# A minibinder for the B5 domain of phenylalanine--tRNA ligase

The surface covered by this binder is made of helices and their adjoining loops, and it mixes hydrophobic patches with charged side chains and exposed backbone. It belongs to the B5 domain of the phenylalanine--tRNA ligase beta subunit from Brucella abortus biovar 1. All structures and binding outcomes here come from computer models, and none has been measured.

Target sequence: HTARVIDFPVTEVKRLTGLDVSYEDAFDILKRLGFGVEGDGKTIRATVPSWRGDVEGKADLVEEVMRIHGINRIDP

Starting binder, 73 residues: QRLARKFLNNMVKLYKKLKGDKKFRRVLSMVLNGDDIDDDDDDVDDEDLRFFLRMMKRFAKPLRVHFKRYLSQ

Modelled complex:
Amino acid sequence: HTARVIDFPVTEVKRLTGLDVSYEDAFDILKRLGFGVEGDGKTIRATVPSWRGDVEGKADLVEEVMRIHGINRIDP
Amino acid sequence: QRLARKFLNNMVKLYKKLKGDKKFRRVLSMVLNGDDIDDDDDDVDDEDLRFFLRMMKRFAKPLRVHFKRYLSQ
Repeated sequence: HTARVIDFPVTEVKRLTGLDVSYEDAFDILKRLGFGVEGDGKTIRATVPSWRGDVEGKADLVEEVMRIHGINRIDP
Repeated sequence: QRLARKFLNNMVKLYKKLKGDKKFRRVLSMVLNGDDIDDDDDDVDDEDLRFFLRMMKRFAKPLRVHFKRYLSQ
């Protein structure tokens, strides 16, 4: 198996979901999920854990961030 | 469970971008009619289309309600 590395601009979260998630929150979320994370404050270089073959691209990382950040009942 | 209004509105935005795609329209029609969604979304090259199709599969019912209101004029 070759580890998959995805360059993940954190702005992709807002672009695909409309949710405002900070770089720091996205970084922490992916780290807690077992991804290798490295970044510059804008883009996270995410190394996909070997057991997550379902994560292939940036949109999949958006889904992971969205899932943990919470899209339920966010509007006051 | 209520989905965030920002998320629902963003799905409409993606719909407007993607509505010219034949596969997108077929999958959306299946969701709106309550039909089973096939497994073809993994062979889609466009990441935005793939994301949209996965969201329609995952949140089919609330998205169907939201989109039927939007699409029915």

Each mutant is made from the best design so far, called the incumbent, and compared with it. Mutations are always in the binder.

## The N-terminal loop and the start of helix 1

Q: Binder R2, in the opening loop, only grazes target N72 and D75. What does R2Q do?

A: It is predicted to destabilize the complex greatly, and the starting design remains the incumbent. The model cannot place the mutant reliably on the target. Losing a positive charge near target D75 may contribute, but such faint contacts do not explain so large an effect.

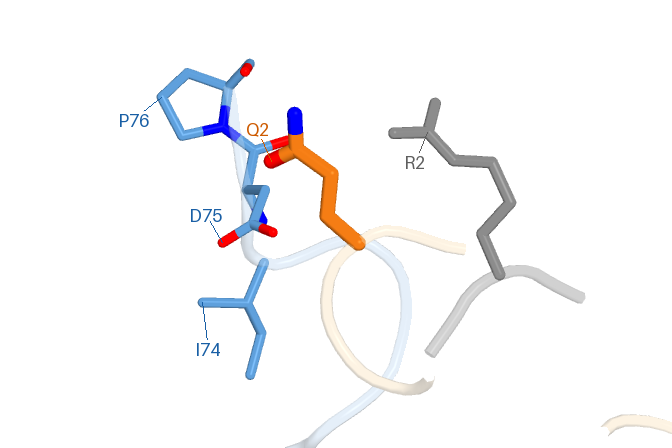
R2Q is overlaid on the incumbent's pose near target I74, D75 and P76, with the old side chain gray, the new one orange and target residues blue. In every panel, a dashed line is a polar contact in that particular model; a bond that most other predictions lack is treated as absent in the text.

Q: Binder A4 rests against target I74, and K6 in helix 1 forms a salt bridge with target D20. How do A4V and K6L fare together?

A: The mutant is a poorer predicted binder and is set aside. V4 still touches target I74, which binder F7 now also reaches, while L6 lies against target L19. The lost salt bridge is a plausible cost, although the two mutations are not separated.

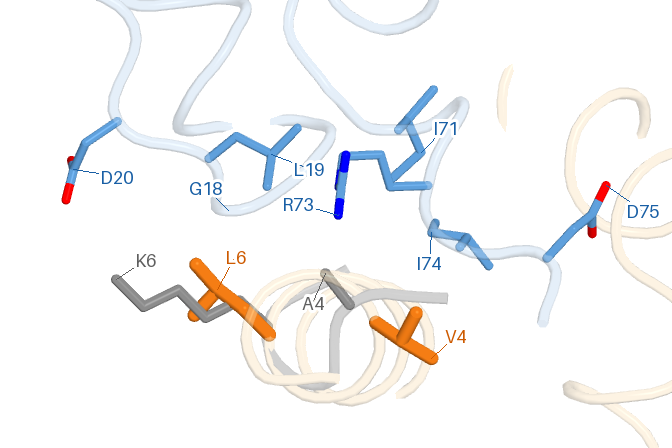
K6L and A4V are shown with target L19, D20, I71 and I74.

## The polar contacts of helices 1 and 3

Q: Binder R54, in helix 3, forms salt bridges with target D60 and E63. What follows from R54Y?

A: By the model, this mutant is far less likely to bind, so R54 stays. No dependable binding arrangement emerges. The likely reason is that neutral tyrosine cannot replace a positive group shared between two carboxylates.

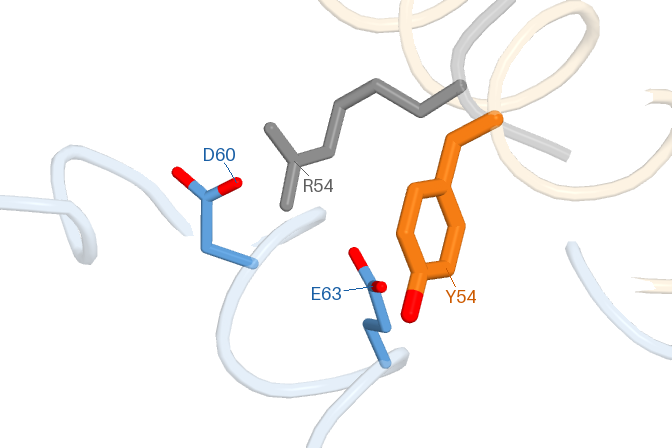
R54Y is overlaid on the incumbent's pose beside target D60 and E63.

Q: Binder N10, in helix 1, hydrogen-bonds to the backbone of target R15 and L16 and nestles against T17 and G18. What is the effect of N10D?

A: Predicted binding falls sharply, and the mutation is dropped. The model finds no convincing placement. Aspartate has nearly the shape of asparagine but lacks its hydrogen-bond donor, so it probably cannot satisfy the target's backbone carbonyls.

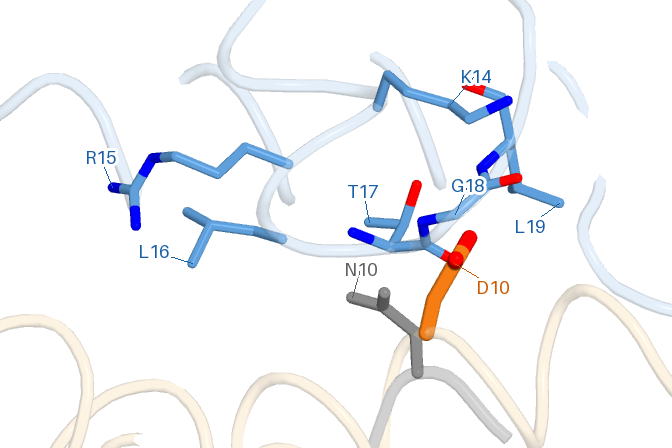
N10D is overlaid on the incumbent's pose next to target K14 through L19.

Q: Binder R58 pairs with target E63 while lying near the like charge of target R67. What if R58V is combined with N10Y, at the position that bonds to the target's backbone?

A: The pair is predicted to destabilize the complex severely and is not kept. The binder's position becomes uncertain. Tyrosine may be too bulky for the asparagine's site, and valine cannot form a salt bridge, so either could be responsible.

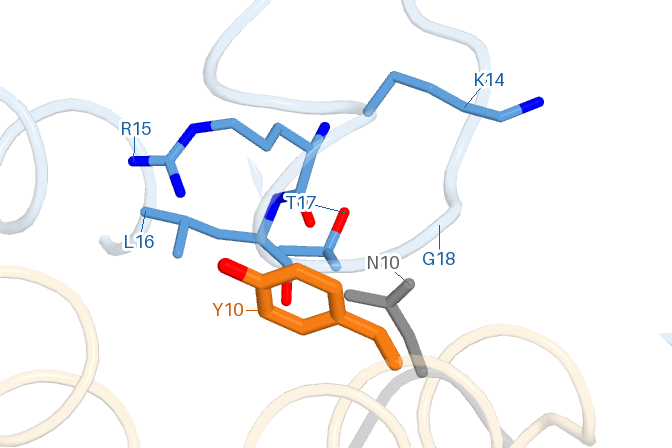
N10Y is overlaid on the incumbent's pose beside target K14 through G18.

Q: Binder A4 touches target I74, whereas S29 in helix 2 has no lasting target contact. What do A4S and S29R do?

A: Predicted binding is essentially unchanged, and the incumbent stays. S4 hydrogen-bonds to target D75, and R29 finds no steady partner. The new bond may merely compensate for the packing that alanine provides.

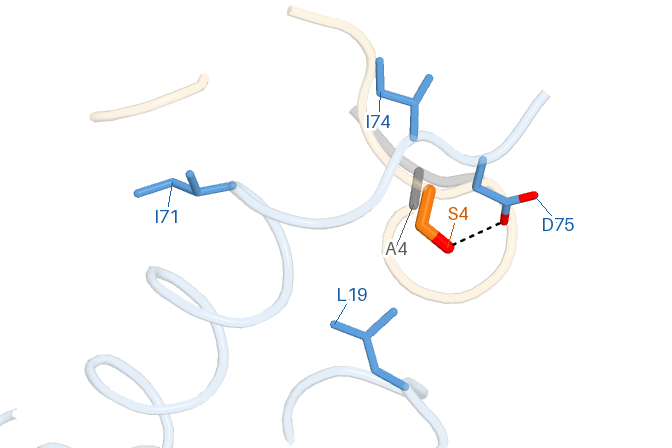
A4S is shown with target L19, I71, I74 and D75.

Q: Binder N10 bonds to the backbone of target R15 and L16, binder E47 bonds to that of target K58, and binder R54 bridges target D60 and E63. How does a mutant with N10L, E47V and R54D compare?

A: It is a much poorer predicted binder and is discarded. The model gives no trustworthy complex. Two side chains lose their ability to hydrogen-bond, and a negative charge is placed where it would face two target acids. All three changes could hurt, but their shares are unknown.

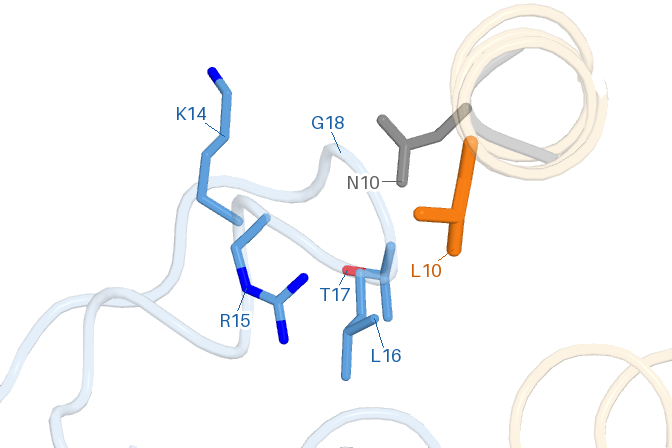
N10L is overlaid on the incumbent's pose near target K14 through G18.

## The hydrophobic contacts and the surrounding scaffold

Q: Binder H66, in helix 4, makes no regular contact with the target. What does H66F change?

A: The mutant is about equally likely to bind, by the model, and is not carried forward. F66 also stays out of the interface. Binder F51 loses its contact with target A59, apparently at little cost.

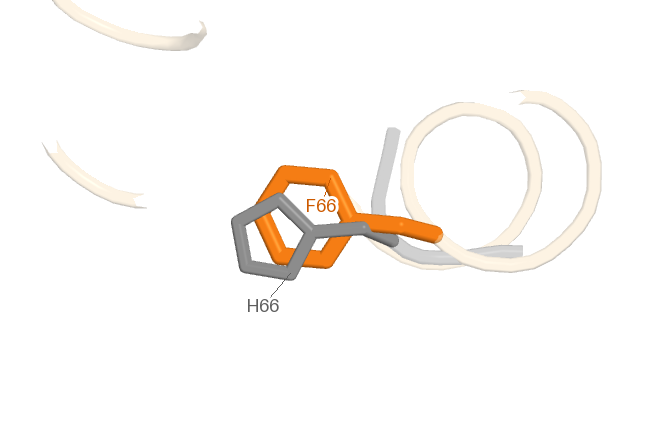
H66F is shown, with no target residue close enough to draw.

Q: Neither binder D36, in a loop, nor F52, in helix 3, consistently touches the target. What happens with D36E and F52A?

A: Together they are predicted to stabilize the complex, and this mutant becomes the incumbent. Neither new residue engages the target. Binder E47 gains contact with target G57, while binder L14 and F51 lose contact with target L16 and A59, respectively. A small shift in how the helices sit is possible, but neither mutation can be credited alone.

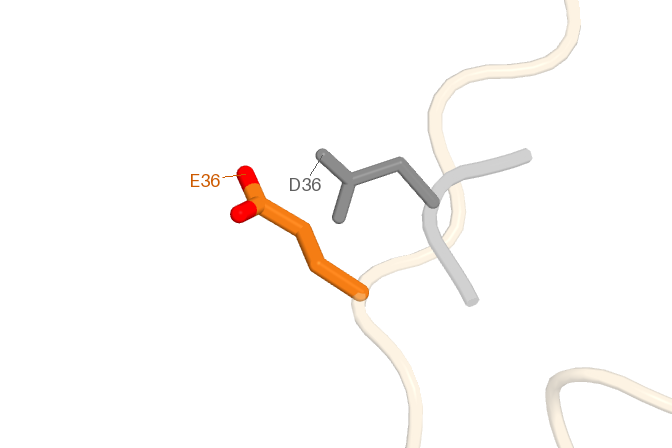
D36E is shown, with no target residue within drawing distance.

Q: Binder K6 pairs with target D20, and binder F7 lies against target T17 and M66. What is the result of K6H with F7Q?

A: The mutant is far less likely to bind, by the model, and the incumbent is retained. No reliable bound structure is found. Histidine is mostly neutral and glutamine is polar, so the pair probably weakens both a salt bridge and a hydrophobic contact.

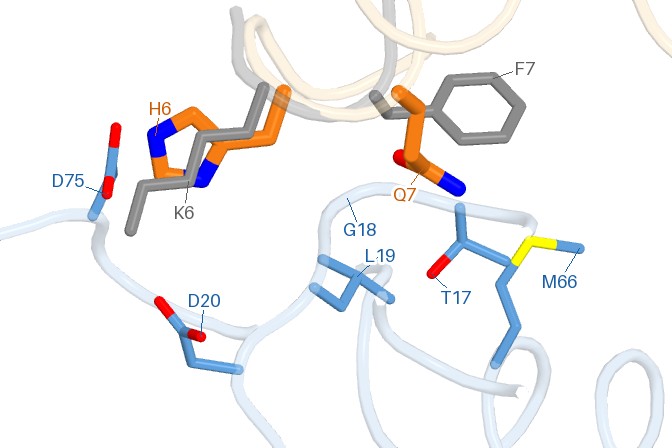
F7Q and K6H are shown with target T17, L19, D20 and M66.

Q: Binder loop residues D35 and D41, like M56 in helix 3, have no steady target partners. How do D35E, D41V and M56L fare?

A: They give a better predicted binder, and all three are carried into the new incumbent. The replacements also lack steady target contacts, so the interface offers no explanation. An effect on the binder's own fold is conceivable.

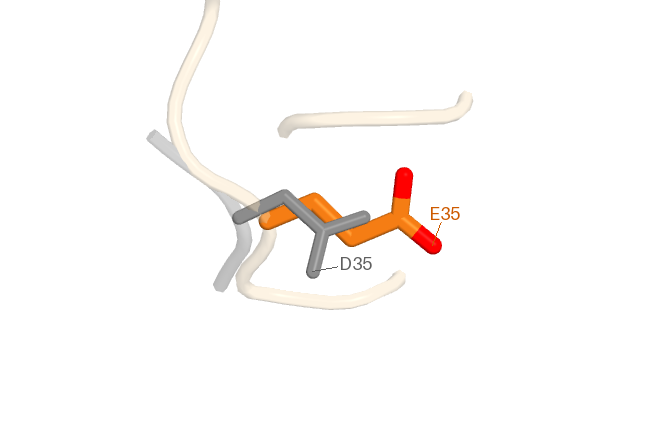
D35E is shown, with no target residue near enough to include.

Q: Binder D39 is another loop residue without a lasting target contact. What does D39V do?

A: It is predicted to stabilize the complex and joins the incumbent. V39 does not engage the target, but binder F7 now reaches target I71. The gain belongs to this one mutation and is presumably indirect, perhaps through reduced charge repulsion within a very acidic loop.

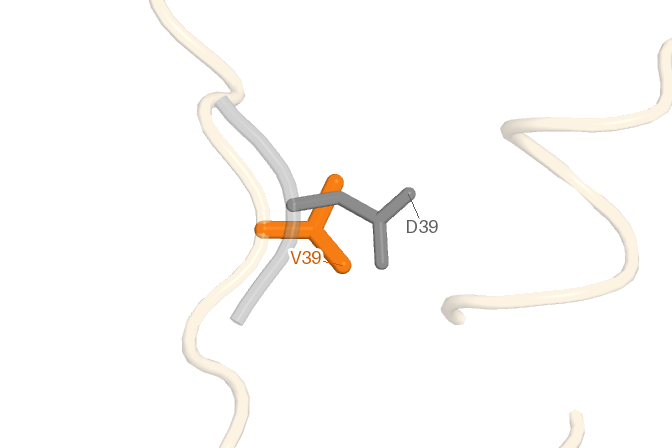
D39V is shown, with no target residue in drawing range.

## Around binder positions 47 and 7

Q: Binder R2 brushes target N72 and I74. Binder E47 touches target G57 and hydrogen-bonds to the backbone of K58 and A59, close to the like charge of D60. What do R2K and E47D do?

A: The mutant is less likely to bind, by the model, and is set aside. K2 has no steady contact. D47 keeps both backbone bonds and rests on target G57 and A59, but binder F7 and F59 both lose target I71. The shorter acid may pull the binder out of position, although R2K could also be the cause.

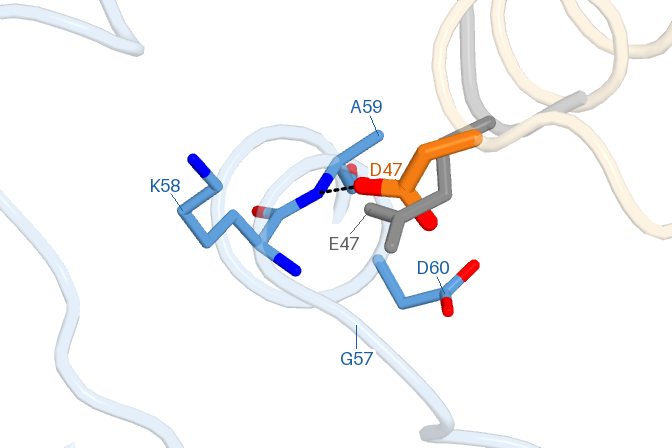
E47D is shown with target G57, K58, A59 and D60.

Q: Binder F7 now sits against target T17, M66 and I71. What is the effect of F7Y?

A: The mutation is predicted to destabilize the complex greatly, so F7 stays. Of those three contacts, Y7 keeps only M66, and binder R58 comes near the like charge of target R67. The added hydroxyl probably fits badly in a snug, largely nonpolar site.

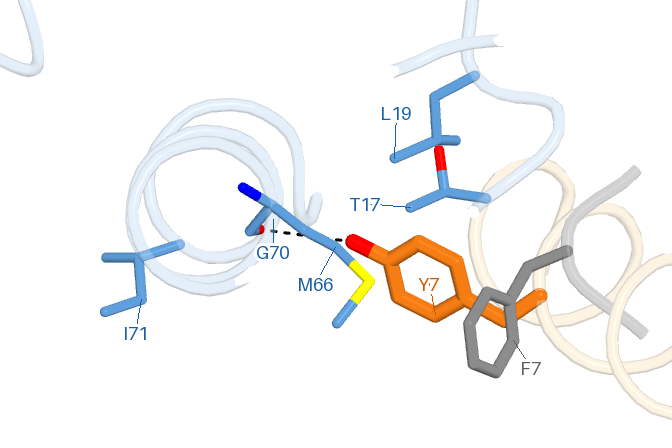
F7Y is shown with target T17, L19, M66, G70 and I71.

Q: Binder A4 now shares a backbone-to-backbone hydrogen bond with target I71. Binder N10 bonds to the backbone of target R15 and L16, and binder E47 to that of target K58 and A59. What follows from A4D, N10Y and E47T?

A: The result is a far poorer predicted binder, which is not kept. The model cannot settle on a bound position. Losing the N10 amide is a likely contributor, since every mutant lacking it fares very badly, but the other two mutations may add to the loss.

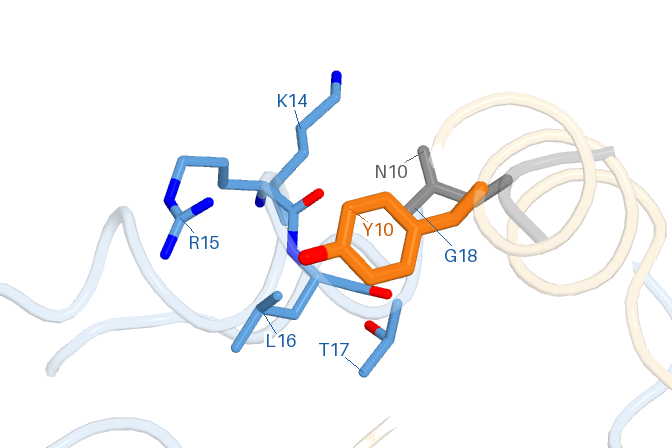
N10Y is overlaid on the incumbent's pose alongside target K14 through G18.

Q: Binder E47 lies on target G57 and bonds to the backbone of K58 and A59. What does E47N do alone?

A: Predicted binding weakens, and the incumbent stands. N47 touches target A59 without either backbone bond, and binder F7 loses target I71. Glutamate's reach and carboxylate seem to be worth more than any relief from repulsion by target D60.

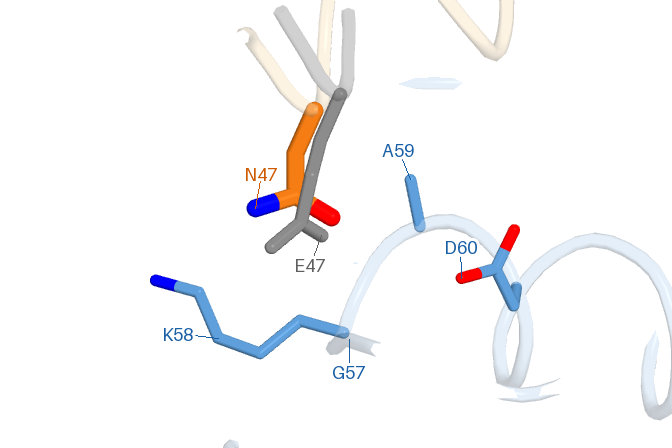
E47N is shown beside target G57, K58, A59 and D60.

## The whole interface

The best design is the incumbent established by D39V. It carries D35E, D36E, D39V, D41V, F52A and M56L, and it is a far better predicted binder than the start, with a confidently modelled interface.

Final sequence: QRLARKFLNNMVKLYKKLKGDKKFRRVLSMVLNGEEIDVDVDDVDDEDLRFALRMLKRFAKPLRVHFKRYLSQ

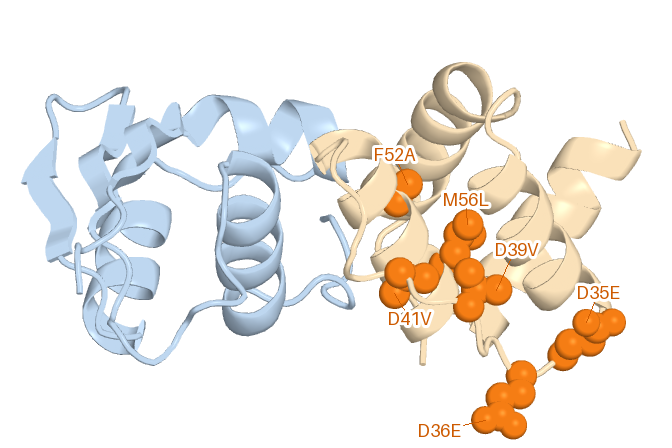
The final complex is shown with the target pale blue, the binder pale orange and the side chains that differ from the start as orange spheres.

The predictions favor a hydrophobic center with phenylalanine at binder position 7, against target T17, M66 and I71. Binder L3 and F59 also cover target I71, binder F51 covers target L16, T17, V62 and E63, and binder M55 meets target E63 and M66, although these four positions are untested.

Around that center, they favor asparagine at 10 and glutamate at 47 for hydrogen bonds to the target's backbone, arginine at 54 for target D60 and E63, and probably lysine at 6 for target D20. Binder D48 and R50 add untested salt bridges to target R15 and D60. Arginine is also preferred at 2, for reasons the contacts leave unclear.

The changes to avoid are added polarity at 7, loss of the amide at 10, a shorter side chain at 47 and loss of positive charge opposite the target's acids. The predicted gains come from keeping those contact residues and varying positions that have no steady target contact, as with valine at 39 in the binder's acidic loop.